Scientist: How can a small protein grip a surface where oily side chains lie among charged ones? Burying the former helps, but stripping water from the latter is costly. Our target is a bacterial (d)CMP kinase, and our design is a 66-residue minibinder.

The target sequence is: MIITLSGLPGSGKSTVAKMLAQKLGYRFFSMGDLRGKAALERGLTIDEFNALPENTDIIVDDYQKKLGETEDDLVIDGRISWHFIPKSFKVFLDVDPDVGADRIFAGKRGANRGDEPEYRDAAHVRETLAARVASDTERYKKHYGIDFGDRSVYDLVIDTSSQIPEETADAILAALPAQG

The starting binder is: QLIFPRNPSSREDYIEAGMEAEGLSREEAARIIDLSILLAEDSGLDPDQLKFYFFILLRFRKQERQ

In silico complex, binder last:
Amino acid sequence: MIITLSGLPGSGKSTVAKMLAQKLGYRFFSMGDLRGKAALERGLTIDEFNALPENTDIIVDDYQKKLGETEDDLVIDGRISWHFIPKSFKVFLDVDPDVGADRIFAGKRGANRGDEPEYRDAAHVRETLAARVASDTERYKKHYGIDFGDRSVYDLVIDTSSQIPEETADAILAALPAQG
Amino acid sequence: QLIFPRNPSSREDYIEAGMEAEGLSREEAARIIDLSILLAEDSGLDPDQLKFYFFILLRFRKQERQ
Repeated sequence: MIITLSGLPGSGKSTVAKMLAQKLGYRFFSMGDLRGKAALERGLTIDEFNALPENTDIIVDDYQKKLGETEDDLVIDGRISWHFIPKSFKVFLDVDPDVGADRIFAGKRGANRGDEPEYRDAAHVRETLAARVASDTERYKKHYGIDFGDRSVYDLVIDTSSQIPEETADAILAALPAQG
Repeated sequence: QLIFPRNPSSREDYIEAGMEAEGLSREEAARIIDLSILLAEDSGLDPDQLKFYFFILLRFRKQERQ
């Protein structure tokens, strides 16, 4: 089975995806982390990278389609991966924006990315991420005619605001069709 | 299988592949493989994940030279 995870910033999507892959014995791929490293390699923030005139999304599209056609037993952490892998079990991880911003500001992720700006406080995180989500939503609509925030496209939607990542991973496992 | 021009198995093999495929300096190719290793570390350096990340990062760099 292939599982794709989408979600809002601060939902714990990457952490949940890694846990889910480990629990299933599946391979894990992150499209967001990949894009972050591409930005870092060019000496750009992720926001600067996403604003480049060339369509950097298209590079990943063909690889995602091929990955979904040729491989199995995957967990894919990618906001729009569900679009490119139609047979995937499609999960959306939701979160209250204030909770999401608090999680990100608490320092669990900024230290190791290098592609994120330095944040003053959680309000600055919330503002930055809201602008990024709006920009990304417009880009995906323009290039693919999709809305990753439309919960109706997903097989499972989980509100993570009151959960730790392991609880969210276990909820996904319980919702998987006949696989266990 | 993901499509790769050859099947590298060591860090040095990846450096040589990047230099050959894109005309990168050794330092540039080493930076790309080291970033790819960071991406793959969470899965115990699975060779298929490492190849996936490496060749996509090369493609991002090739698009820049357009």

Colleague: Every structure and change in binding here is predicted, not measured. Each candidate mutates the best binder so far, the parent sequence, and is compared with it.

Scientist: True or false: R59→D, in helix 3, changes binding very little.

Colleague: False; predicted binding improves, so we keep it. The starting binder has no reliable placement on the target, whereas D59 now hydrogen-bonds to target Y63. A short carboxylate plausibly suits that tyrosine's hydroxyl.

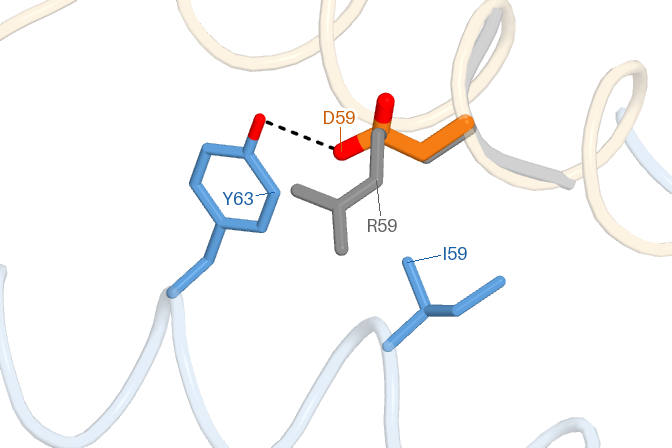
R59→D near target I59 and Y63, with the old side chain gray, the new one orange and target residues blue. Throughout, dashed lines are the polar contacts of just the one model drawn; the text counts only contacts that most of the models share.

Scientist: Up, down or flat: how does Y53→F, in helix 3, affect binding?

Colleague: Down, in the prediction, so Y53 stays. It rests against target F29 and L34 and hydrogen-bonds to the S30 backbone. With phenylalanine the pose becomes uncertain, suggesting that the hydroxyl anchors the ring.

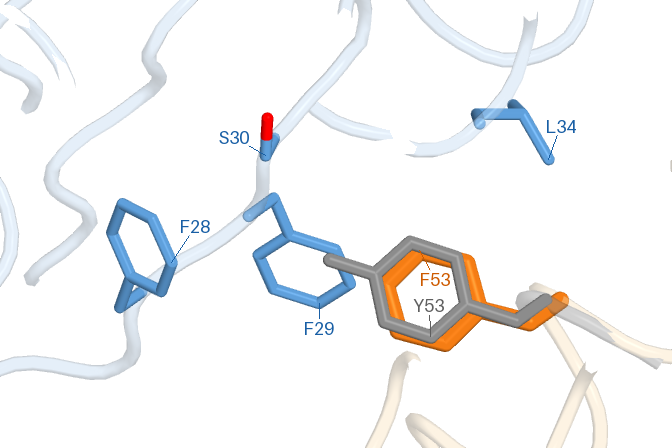
Y53→F near target F28, F29, S30 and L34.

Scientist: Does L38→E/D48→E strengthen or weaken the complex?

Colleague: It is predicted to strengthen it, and both carry forward. In helix 2, E38 retains leucine's contact with target K37 and adds a salt bridge. In helix 3, E48 lies against target R27, whose salt bridge passes from binder position 48 to D46. Charge pairing may help, but neither mutation is isolated.

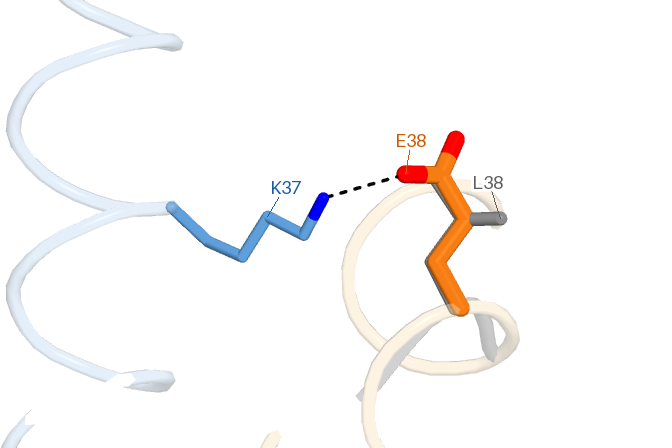
L38→E beside target K37.

Scientist: Is L57→Y/E64→L, in helix 3, favourable or unfavourable?

Colleague: Strongly unfavourable, as modelled, so the parent sequence stands. L57 nestles against target L34, K37 and A38, and E64 against target R42, but this candidate has no dependable pose. Tyrosine may be too bulky, though either mutation could be responsible.

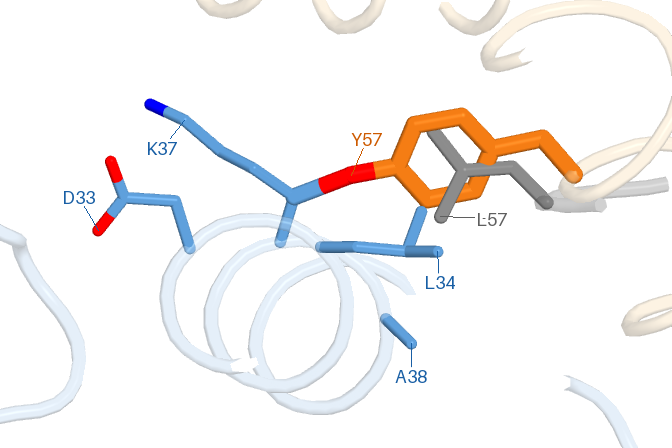
L57→Y near target D33, L34, K37 and A38.

Scientist: Should F60→I, in helix 3, be avoided?

Colleague: No, it boosts predicted binding and is kept. Isoleucine loses target V60 but still touches A38, F49, T56 and I59. Binder E64 gains a salt bridge to target R42, so perhaps the smaller side chain lets the helix settle better.

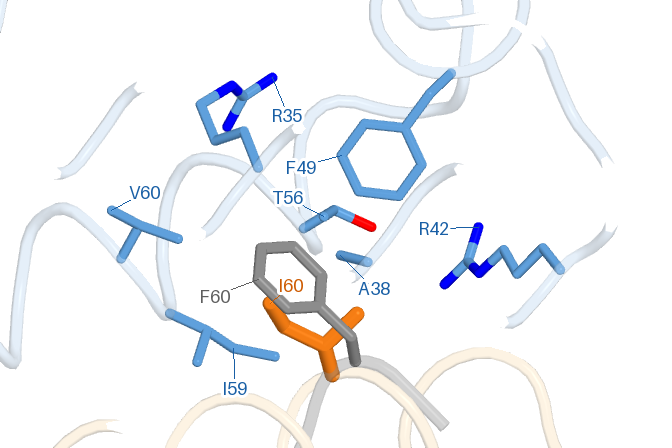
F60→I among target residues including A38, F49, T56, I59 and V60.

Scientist: True or false: F4→W/I56→V makes little difference.

Colleague: False; computed binding improves, and both join the parent sequence. In the N-terminal loop, F4 only grazes target Y63, while W4 packs against it. In helix 3, V56 preserves isoleucine's contacts with target L34 and Y63. The broader ring is a tempting explanation, but the contributions can't be separated.

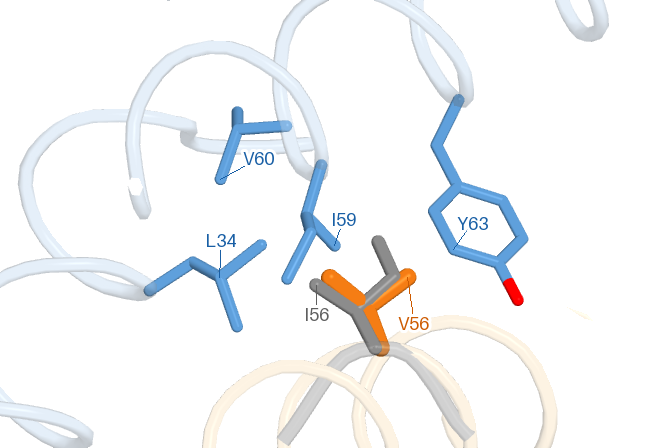
I56→V near target L34, I59, V60 and Y63.

Scientist: Does binding go up, go down or stay flat with W4→V/D59→Y?

Colleague: Sharply down, by prediction, so neither is kept. V4 makes no lasting contact, and Y59 trades aspartate's hydrogen bond for contact with target I59. Both positions thus release target Y63, and the binder's first two residues lose contacts too, which together may explain the drop.

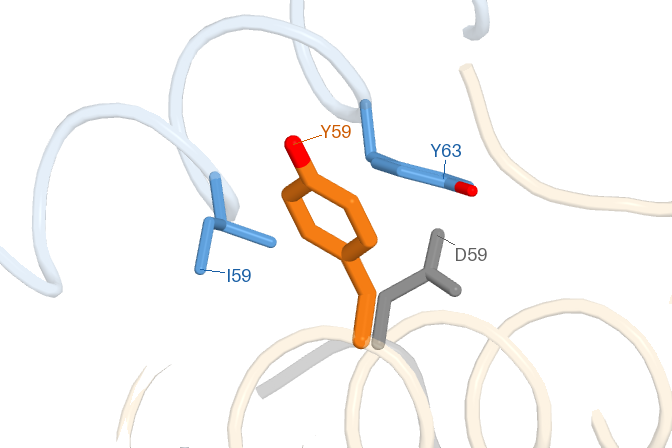
D59→Y near target I59 and Y63.

Scientist: Does L57→A/D59→Y strengthen or weaken the complex?

Colleague: It greatly weakens the modelled complex and is dropped. No trustworthy pose emerges. Alanine probably gives up leucine's packing around target L34 and A38, while tyrosine may disrupt the bond to target Y63. Both candidates carrying Y59 fare badly, but neither isolates it.

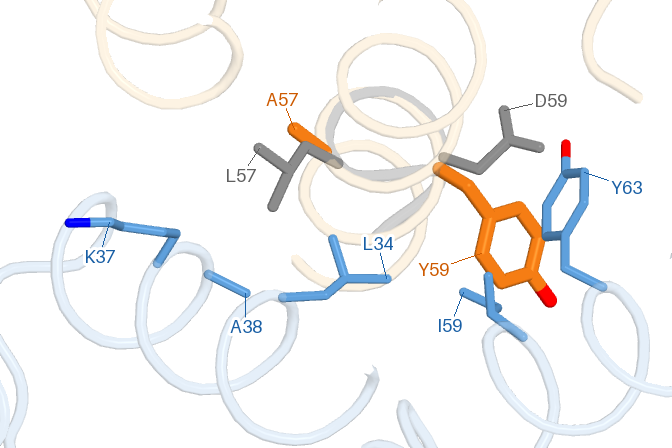
L57→A/D59→Y laid onto the earlier design's pose, near target L34, K37, A38, I59 and Y63.

Scientist: Is E64→D favourable or unfavourable?

Colleague: Neither; the prediction looks neutral, and E64 stays. The shorter acid still touches target R42 and forms the salt bridge, so the exact reach seems unimportant.

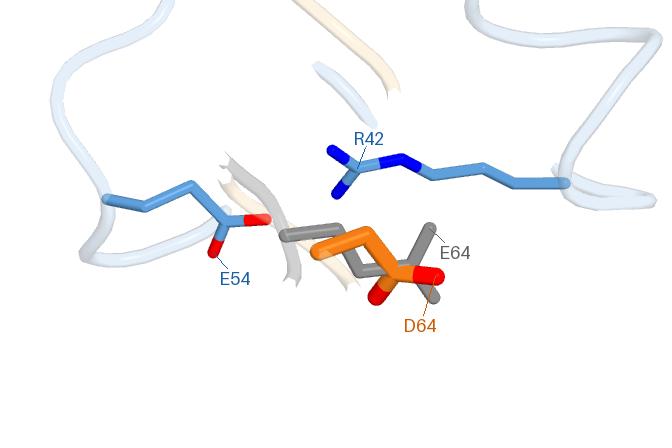
E64→D near target R42 and E54.

Scientist: Should L35→A, in helix 2, be avoided?

Colleague: Yes, predicted binding drops. Leucine spans target K37 and E41, while alanine reaches only K37, and binder I32 and I60 also lose contacts. We keep leucine, which probably covers the hydrocarbon stems of those charged side chains.

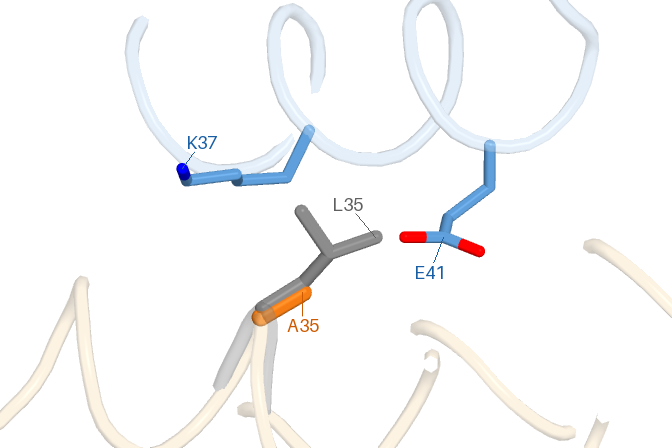
L35→A near target K37 and E41.

Scientist: True or false: Q63→H, in helix 3, changes binding very little.

Colleague: True, as computed, so Q63 remains. Either side chain leans on target I59, a contact that apparently doesn't need glutamine's amide.

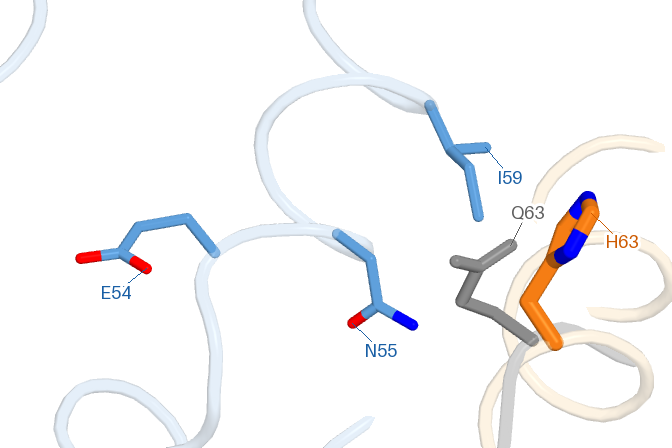
Q63→H near target E54, N55 and I59.

Scientist: Up, down or flat for I3→L, in the N-terminal loop?

Colleague: Flat, in the prediction, and I3 stays. Neither residue touches the target consistently, so there is presumably little to gain or lose.

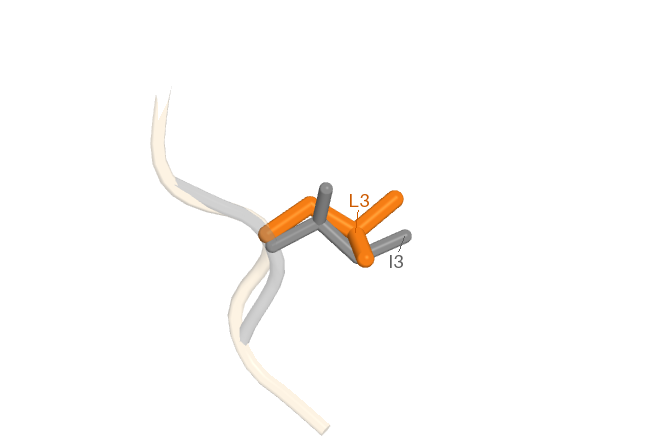
I3→L, with no target residue close enough to draw.

Scientist: Does E16→R/L39→I strengthen or weaken the complex?

Colleague: It is expected to weaken it, so both are discarded. Position 16, in helix 1, has no stable target contact either way. In helix 2, I39 meets target D33, L34 and K37 just as leucine does. The contacts don't explain this result.

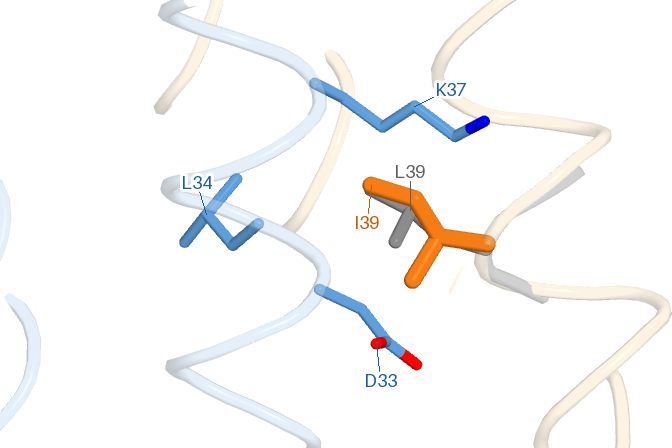
L39→I near target D33, L34 and K37.

Scientist: Would you call E64→M favourable or unfavourable?

Colleague: Neither; modelled binding is about the same, so the parent sequence stands. Methionine gives up the salt bridge but lies against target R42, F49 and T56, and removes a negative charge near target E41. Those effects may cancel.

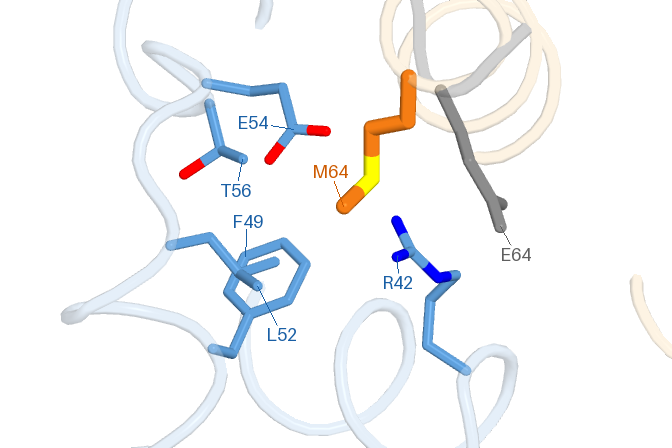
E64→M near target R42, F49, L52, E54 and T56.

Scientist: Should E64→Q be avoided?

Colleague: Not necessarily; it is predicted to be neutral, though it isn't adopted. Glutamine replaces the salt bridge to target R42 with a hydrogen bond. With aspartate and methionine also tolerated, this position seems not to depend on charge.

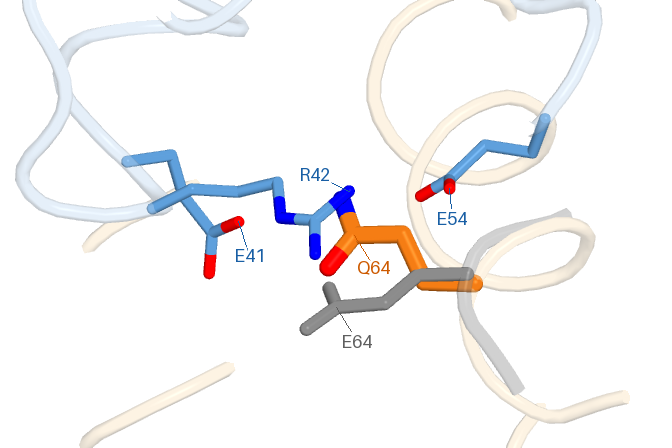
E64→Q near target E41, R42 and E54.

Scientist: True or false: Q49→V, in helix 3, changes binding very little.

Colleague: False; predicted binding improves, and V49 is kept. It sacrifices glutamine's hydrogen bond to the target F28 backbone, retains F29 and adds packing against R27. Binder R31 also gains a salt bridge to target E41. A compact nonpolar group may sit better against this strand.

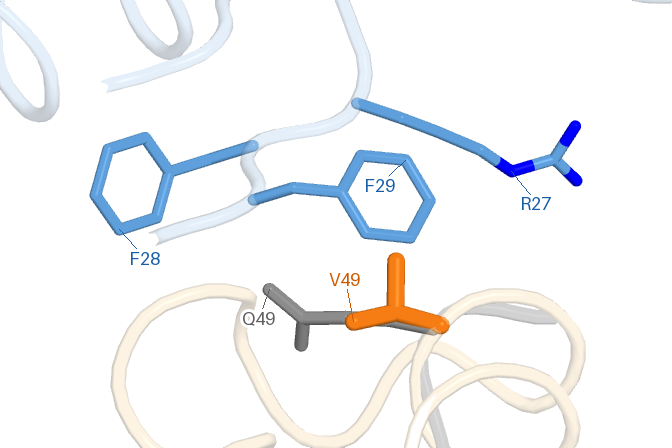
Q49→V near target R27, F28 and F29.

Scientist: Up, down or flat with Y53→W?

Colleague: Far down, as predicted, so tyrosine stays. The binder can no longer be placed with confidence. Like phenylalanine, tryptophan lacks the hydroxyl that likely bonds to the target S30 backbone, and its bulk may also crowd target F29 and L34.

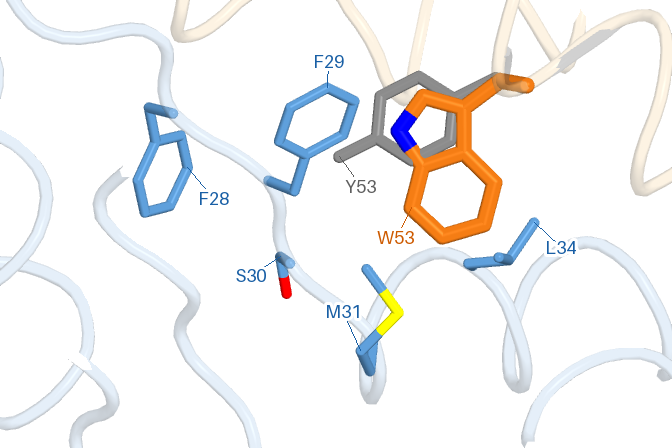
Y53→W laid onto the earlier design's pose, near target F28, F29, S30, M31 and L34.

Scientist: Does F55→W, in helix 3, strengthen or weaken the complex?

Colleague: It does neither in the model, and F55 remains. Both rings merely brush target Y63, so the extra surface seems to go unused.

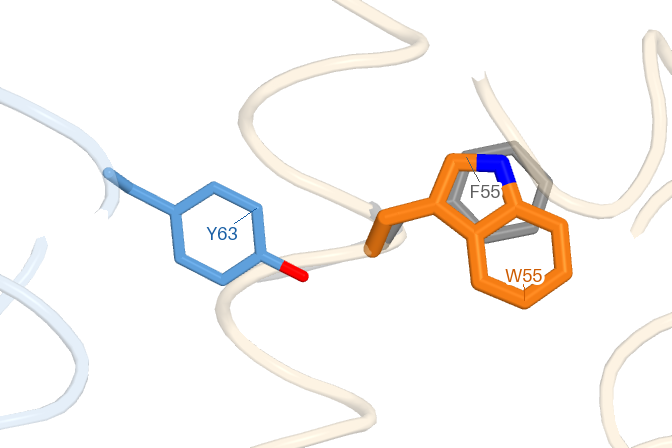
F55→W near target Y63.

Scientist: Which design comes out best overall?

Colleague: The one carrying F4→W/L38→E/D48→E/Q49→V/I56→V/R59→D/F60→I. Its predicted binding is far better than the starting binder's, and its interface is modelled with confidence.

Its sequence is: QLIWPRNPSSREDYIEAGMEAEGLSREEAARIIDLSIELAEDSGLDPEVLKFYFFVLLDIRKQERQ

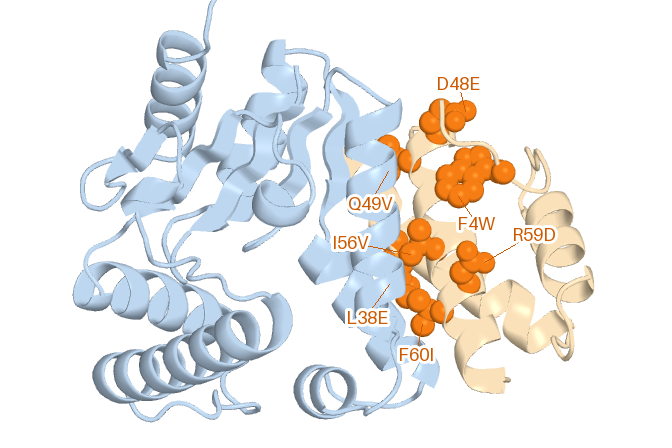
The whole final complex, with the target pale blue, the binder pale orange and side chains that differ from the start as orange spheres.

Scientist: So what does this target want from a binder?

Colleague: The predictions favour a largely nonpolar face on helix 3. Binder V49, F52 and Y53 cover target F29, while binder V56, L57 and I60 meet the target's helices around L34, A38, I59 and Y63. Position 53 prefers tyrosine, which offers both a ring and a hydroxyl. Valine suits position 49, and isoleucine does better than phenylalanine at 60.

Around that face, they favour aspartate at 59 to hydrogen-bond with target Y63, and leucine at 35 to span target K37 and E41. The best design also sets W4 against target Y63 and pairs E38 and D46 with target K37 and R27, although their individual worth is unresolved.

They argue against phenylalanine or tryptophan at 53 and alanine at 35. Replacing W4 or L57, putting tyrosine at 59, and E16→R/L39→I look risky too, on evidence from paired mutations only. Positions 3, 55, 63 and 64 tolerate the single substitutions tried, with no predicted gain in binding.